# Designing a minibinder against a Sphingomonas DUF6916 protein

The target was a DUF6916 domain-containing protein from Sphingomonas, possibly just one domain of it.

Target sequence: MTALRFSHFIAGTVYTVSSGDQAWPLALDKVQPLSDSGREGGSFRLEFLGPADPVLPQATYSFSNSDATQDIFIVPVGREGGGIRYEAVFY

The site consisted mostly of strands, with hydrophobic residues such as Phe73, Val77 and Val89 alongside charged Arg45, Arg79 and Glu87. Loops contributed Leu34, Gln58 and Tyr91, among others.

Starting binder sequence: MSKEEKVKKKMIEVEGLSESQADRVLKAQFFYEFLFRSLQFLKKRGFKEENIEEMYKNLEKADKNGQGPKLSKEESIALLKALIKILESQ

Here is the predicted structure of the unmutated complex.
């Protein structure tokens, strides 16, 4: 598996985030490079906004758009603007 | 006492890590802060300590997926328990 880099992610992209037979739209709001940890592909944080309900539990989900599909571990971190904010950290 | 100092103290004194293990864990500042924010949110929704093993399994998958720091199981569980104890004291 090729290591994901922050440059693979474009803020504003809406992903279909799925687990089993269920899917939810999450919009990528922020891409933030982080201090070097030695990770192949660099260290970075992604922030997503999703629907107010349901709150997706901490887990790895399939993120897909027209270009690619990848598995990303996310956690919910708070409510914002009528929805839920999620973070993914590659560190 | 800062949050970092509280976390370190709990990992050593309550969860049994060595000081060098605790220092190594704390170098992953963005990662443990990420976990703490998620735990704060989940506590408001009824998160309980019995869910730690499930949470560790998710972190183990994230590590294999290239998303987390290389922490041992002992280090990861000590961190999670320390963070939860700090949240419970608030």
């Amino acid at each position: 598996m090729t290591a994901l880099r922050f440059s693979h992610f474009i803020a504003g992209t809406v992903y279909t985030v799925s687990s089993g037979d269920q899917a939810w739209p999450l919009a990528l709001d922020k891409v933030q490079p982080l201090s070097d940890s030695g990770r192949e592909g660099g260290s970075f944080r992604l922030e997503f906004l999703g629907p107010a309900d349901p709150v997706l539990p901490q887990a790895t989900y399939s993120f897909s758009n027209s270009d690619a599909t990848q598995d990303i571990f996310i956690v919910p971190v708070g409510r914002e603007g009528g929805g839920i904010r999620y973070e993914a950290v590659f560190y | 006492m800062s949050k970092e100092e509280k976390v370190k103290k709990k990992m050593i004194e309550v969860e049994g890590l060595s000081e060098s293990q605790a220092d190594r864990v704390l170098k992953a500042q963005f990662f443990y802060e990420f976990l703490f924010r998620s735990l704060q949110f989940l506590k408001k929704r009824g998160f309980k300590e019995e869910n730690i093993e499930e949470m560790y399994k998710n972190l183990e998958k994230a590590d294999k997926n290239g998303q987390g720091p290389k922490l041992s199981k002992e280090e990861s569980i000590a961190l999670l328990k320390a963070l939860i104890k700090i949240l419970e004291s608030q």

This 90-residue minibinder could not be placed on the target with confidence. All structures and binding effects here are computed estimates that experiments would have to confirm. Every mutation was made in the binder, on the running best, and judged against it.

## Aspartate in place of Phe30, alanine in place of Phe34

The predicted result was a large improvement, and the binder now had a credible pose. On its third helix, Asp30 packed against target Leu34 and formed a salt bridge with target Arg45, while Ala34 grazed target Val75, Val77, Glu87 and Val89. Removing bulky rings may have let the helix approach the strands, though neither mutation was tested alone. Both were carried forward.

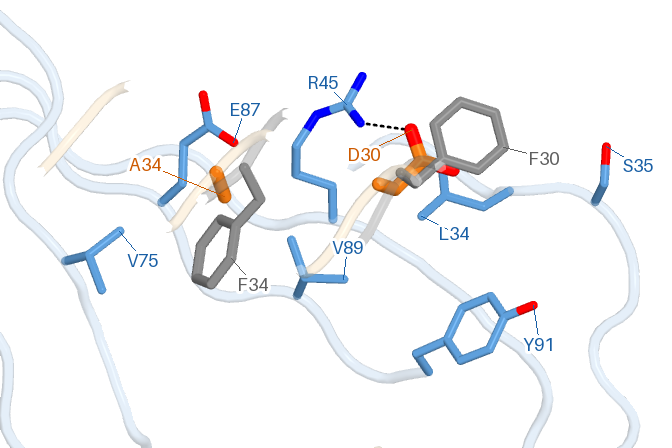
Aspartate in place of Phe30 and alanine in place of Phe34 near target Leu34, Arg45, Glu87 and Val89, with old side chains gray, new ones orange and target residues blue. Throughout, dashed lines are the polar contacts of just the one model drawn; some don't hold up in repeat predictions, and the text doesn't count them.

## Glycine in place of Ala34, proline in place of Arg45, asparagine in place of Gln67

This binder was predicted to bind far less readily. Binder loop residue Gln67 had hydrogen-bonded to the backbone of target Phe73, Val89 and Tyr91; the shorter asparagine kept only the Phe73 bond. Gly34 lost touch with target Val89. Pro45 removed a like-charge pairing with target Arg79, but proline and glycine may both have unsettled the third helix.

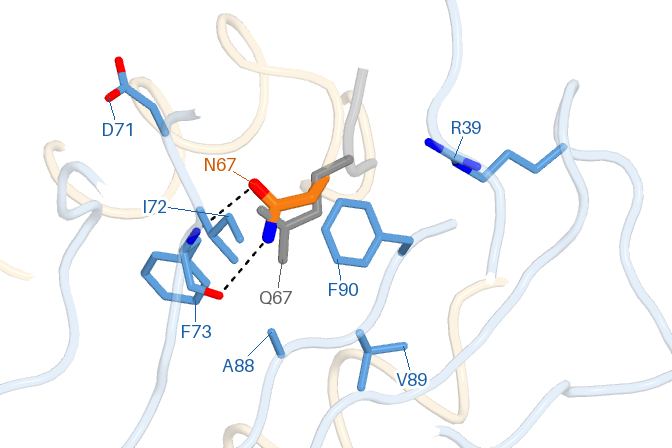
Asparagine in place of Gln67, with target Ile72, Phe73, Val89 and Phe90.

## Threonine in place of Leu35, aspartate in place of Glu49, arginine in place of Lys61

Predicted binding deteriorated sharply, leaving no reliable pose. Binder Leu35, on the third helix, had packed against target Phe73, and Lys61, on the fourth, against target Thr60; loop residue Glu49 had no steady contact. Trading leucine for a small polar side chain beside an aromatic ring was a plausible cause.

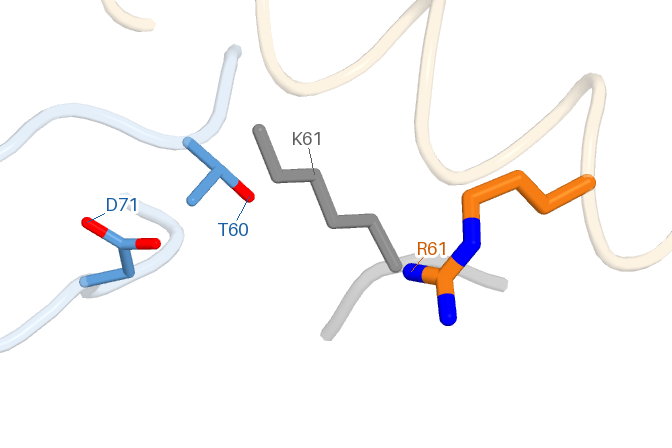
Arginine in place of Lys61, overlaid on the earlier pose near target Thr60 and Asp71.

## Proline in place of Glu50, threonine in place of Ser72

The prediction for this pair was an improvement. Binder Glu50 had made no steady contact from its loop, whereas proline packed against target Gln58, perhaps also stiffening the loop. Binder Asn58 gained a hydrogen bond to that same glutamine, although Leu42 loosened from target Pro76. Position 72, also in a loop, stayed off the interface. This design became the running best.

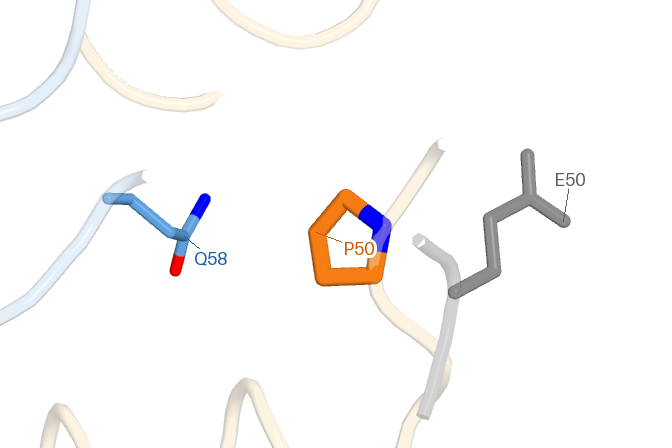
Proline in place of Glu50, beside target Gln58.

## Tyrosine in place of Leu39, leucine in place of Phe47

The binder was now expected to engage the target much less readily. Leu47 still packed against target Val55 from its loop, and Tyr39 brushed target Gln58 from a previously noncontacting spot on the third helix. Elsewhere, binder Ser38 gained a hydrogen bond to target Gln58, but Asp30 lost its salt bridge and Lys61 its packing, suggesting that the helices had shifted.

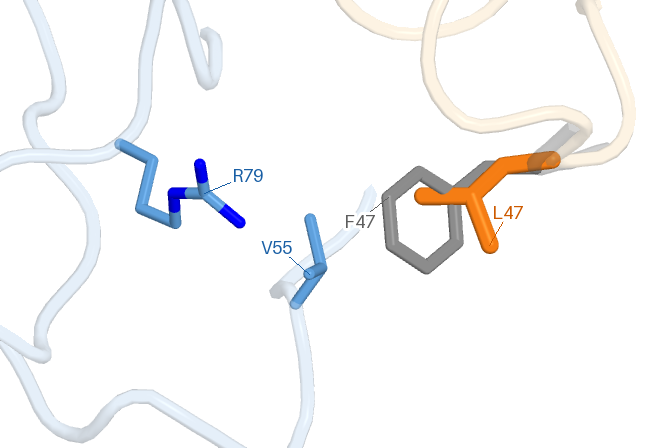
Leucine in place of Phe47, with target Val55 and Arg79.

## Glutamate in place of Lys10, tyrosine in place of Leu39

Modelled binding fell steeply, and the binder could no longer be placed confidently. Neither Lys10, on the first helix, nor Leu39 had steadily touched the target, so contacts did not explain this. Both designs containing Tyr39 fared badly, hinting that its ring disturbed the binder's own packing.

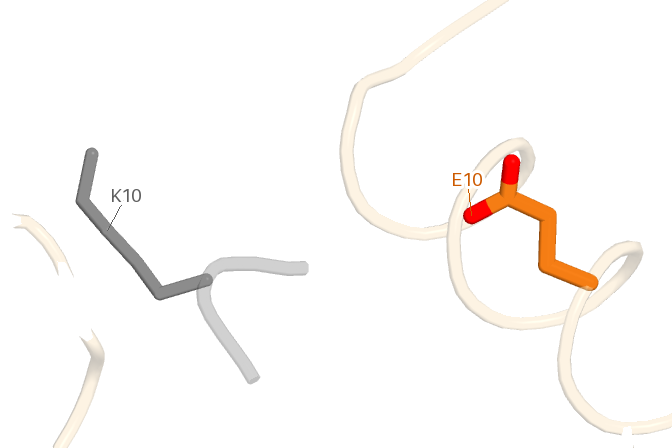
Glutamate in place of Lys10, overlaid on the earlier pose, with no target residue close enough to draw.

## Methionine in place of Leu26, threonine in place of Phe31, lysine in place of Ser76

These mutations amounted to a predicted improvement. Binder Phe31 had packed against target Val89; threonine only skimmed Val89 and Tyr91, but nearby binder Ala34 now packed against target Glu87. The smaller side chain may have let the third helix settle closer. Positions 26 and 76, on the second and fifth helices, made no steady contact but could have helped indirectly. All three mutations joined the running best.

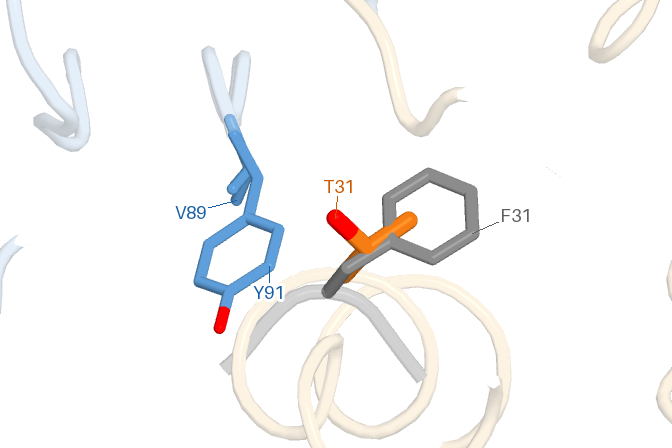
Threonine in place of Phe31, with target Val89 and Tyr91.

## Glycine in place of Ala34, isoleucine in place of Pro50

This design was predicted to bind far less readily and had no dependable pose. It removed both the binder's Ala34 methyl group, which had rested on target Glu87, and its Pro50 ring, which had met target Gln58. Both mutations probably added backbone flexibility too.

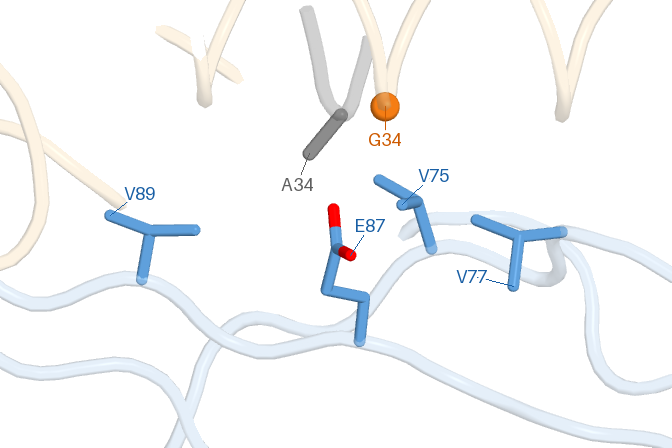
Glycine in place of Ala34, with target Val75, Val77, Glu87 and Val89.

## Lysine in place of Leu42, isoleucine in place of Met55

Computed binding deteriorated greatly. Binder Leu42 had lightly touched target Val55 and Pro76, and lysine made no steady contact. Ile55, on the fourth helix, packed more firmly against target Gln58 than methionine had, but binder Phe47 and Pro50 lost their packing. A charge beside that hydrophobic patch may have displaced their loop.

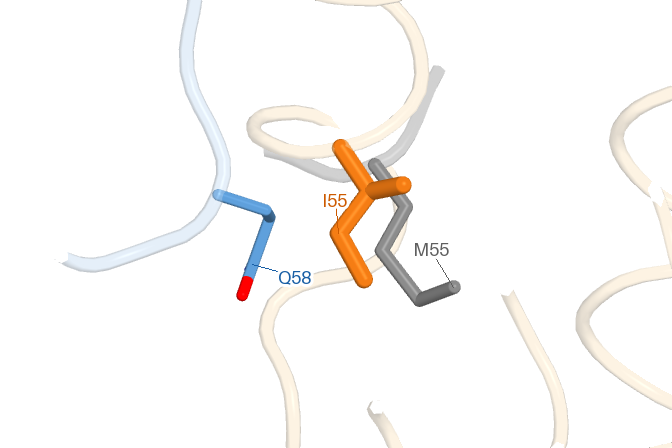
Isoleucine in place of Met55, beside target Gln58.

## Phenylalanine in place of Ala28, histidine in place of Met55

The predicted outcome was a setback. Binder Phe28 packed against target Tyr91 from its loop, as alanine had, and His55 added packing and a hydrogen bond with target Gln58. However, binder Lys27 lost its backbone hydrogen bond to Tyr91, possibly because the new phenyl ring crowded it. Added contacts did not guarantee a better design.

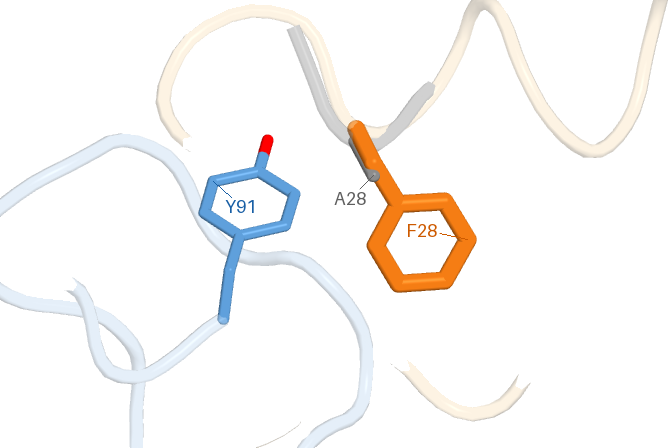
Phenylalanine in place of Ala28, beside target Tyr91.

## Tyrosine in place of Asp30, glutamate in place of Thr31, asparagine in place of Arg45

The resulting binder was expected to bind less readily. Its Tyr30 packed against target Leu34 and Tyr91 but could not form the salt bridge, and Glu31 packed against target Val89. Binder Lys27, Ala28 and Ala34 all lost contacts, as though the larger side chains had pushed them away. Neutral Asn45 relieved the like-charge pairing with target Arg79, evidently without compensating.

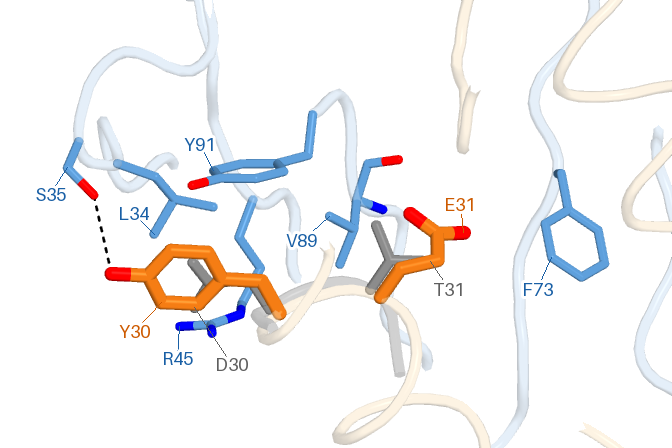
Tyrosine in place of Asp30 and glutamate in place of Thr31, with target Leu34, Arg45, Val89 and Tyr91.

## Glutamine in place of Asp30, isoleucine in place of Phe41, asparagine in place of Arg45

Predicted binding worsened drastically, with no trustworthy pose. Binder Phe41, on the third helix, had lain across target Pro76, Val77, Gly78 and Arg79, a stretch that isoleucine probably covered less well than a flat ring. Gln30 also gave up the charge that had paired with target Arg45.

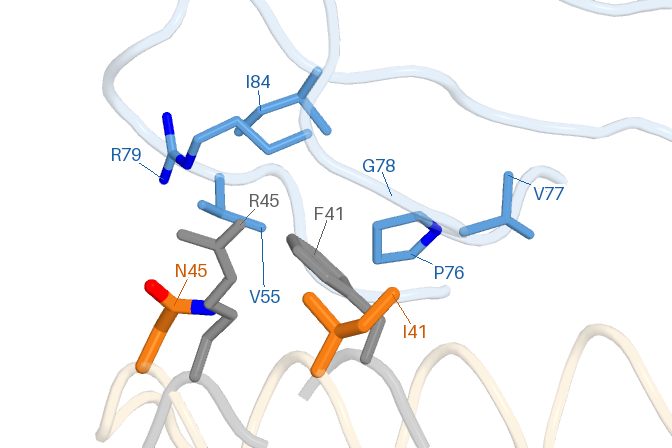
Isoleucine in place of Phe41 and asparagine in place of Arg45, with target Val55 and Pro76 through Arg79.

## Aspartate in place of Thr31, aspartate in place of Arg37

This pair was a major predicted setback, and the pose became uncertain. Binder Arg37, on the third helix, had packed against target Val77 and formed a salt bridge with target Glu87, despite lying near target Arg45. Aspartate would likely repel Glu87, while Asp31 would bring a charge beside hydrophobic target Val89.

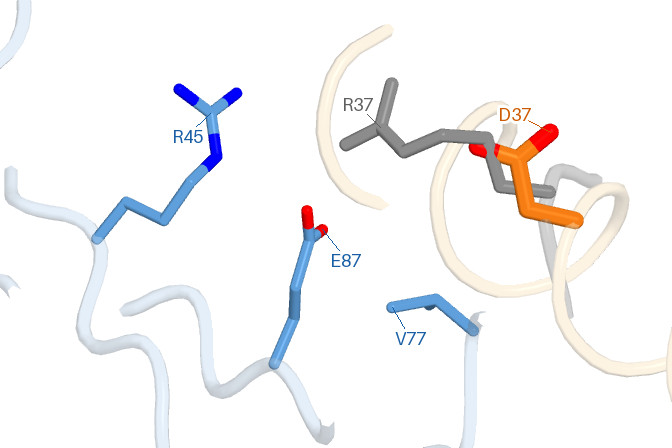
Aspartate in place of Arg37, with target Arg45, Val77 and Glu87.

## Valine in place of Phe41, alanine in place of Leu42, aspartate in place of Leu59

The binder was predicted to bind much less readily, with no convincing placement. Shrinking its residues 41 and 42 removed hydrophobic surface that had faced target Pro76 and its neighbours. Leu59, on the fourth helix, had just reached target Phe73, probably a poor setting for aspartate's charge.

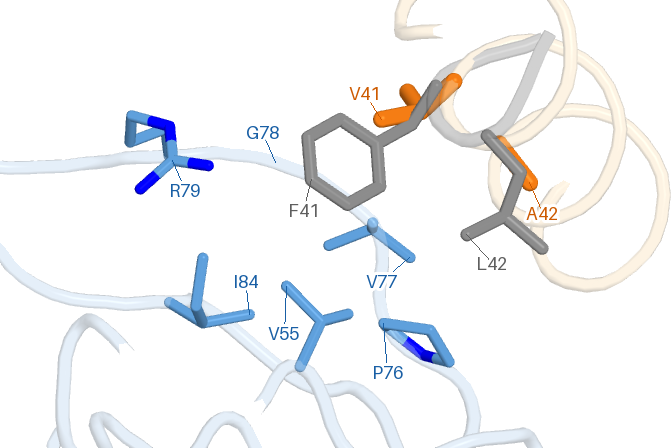
Valine in place of Phe41 and alanine in place of Leu42, overlaid on the earlier pose near target Val55 and Pro76 through Arg79.

## Glutamate in place of Asp30, arginine in place of Pro50, asparagine in place of Lys61

Modelled binding deteriorated. Binder Glu30 kept the salt bridge with target Arg45 and added packing against target Tyr91. But Arg50 made no steady contact, Asn61 only grazed target Thr60, and binder Ala34, Phe47 and Asn58 lost interactions. Despite some gains by binder Ser38 and Leu42, keeping the acid was not enough.

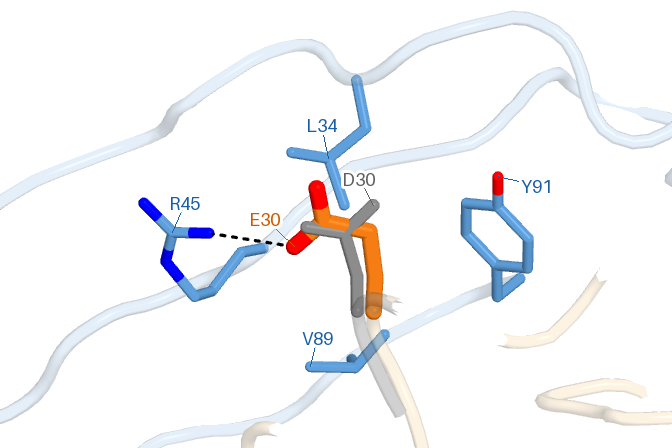
Glutamate in place of Asp30, with target Leu34, Arg45, Val89 and Tyr91.

## Lysine in place of Phe41, histidine in place of Asn65

The prediction was a severe setback, without a reliable pose. Lysine replaced the binder's broad aromatic contact with a flexible, positive side chain near target Arg79. Binder Asn65, on the fourth helix, had only brushed target Thr60 and Asp71, making the loss of Phe41 the likelier cause.

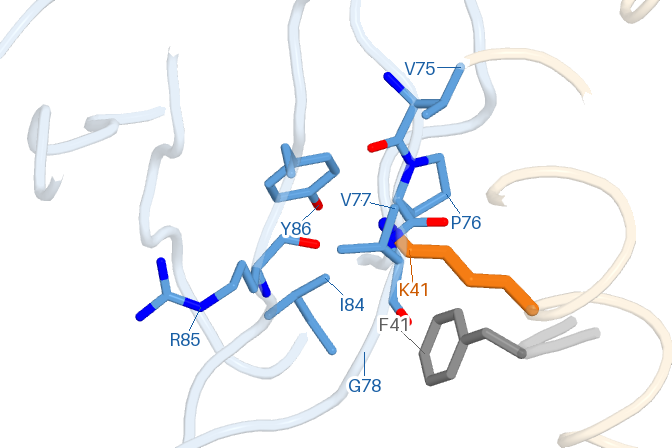
Lysine in place of Phe41, overlaid on the earlier pose near target Val75, Pro76, Val77 and Gly78.

## The best design and what the target wants

The best design combined Met26, Asp30, Thr31, Ala34, Pro50, Thr72 and Lys76. It was predicted to bind far better than the start, through a confidently modelled interface.

Final binder sequence: MSKEEKVKKKMIEVEGLSESQADRVMKAQDTYEALFRSLQFLKKRGFKEPNIEEMYKNLEKADKNGQGPKLTKEEKIALLKALIKILESQ

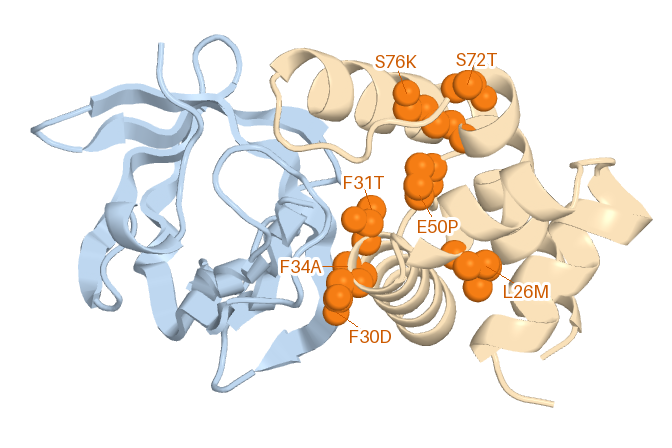
The final complex, with the target pale blue, the binder pale orange and side chains that differ from the start as orange spheres.

Mutations always came in groups, so single-position preferences remain inferences. The predictions favored a third helix lying close against the target's strands, with small residues at binder positions 31 and 34, aspartate at 30 facing target Arg45, and arginine at 37 facing target Glu87. They also favored leucine at 35 against target Phe73 and phenylalanine at 41 across target Pro76 to Arg79; every design replacing that ring lost its pose.

Around this helix, the favored binder held target Val55 with Phe47, target Gln58 with Pro50 and Asn58, and target Thr60 with Lys61. Its Ala28 rested on target Tyr91, and its Gln67 was long enough to hydrogen-bond to the backbone of both target Phe73 and Val89.

The predictions disfavored designs with bulky rings at binder positions 28, 30 or 39, glycine at 34, an acid at 37, or charges replacing hydrophobic residues 41, 42 and 59.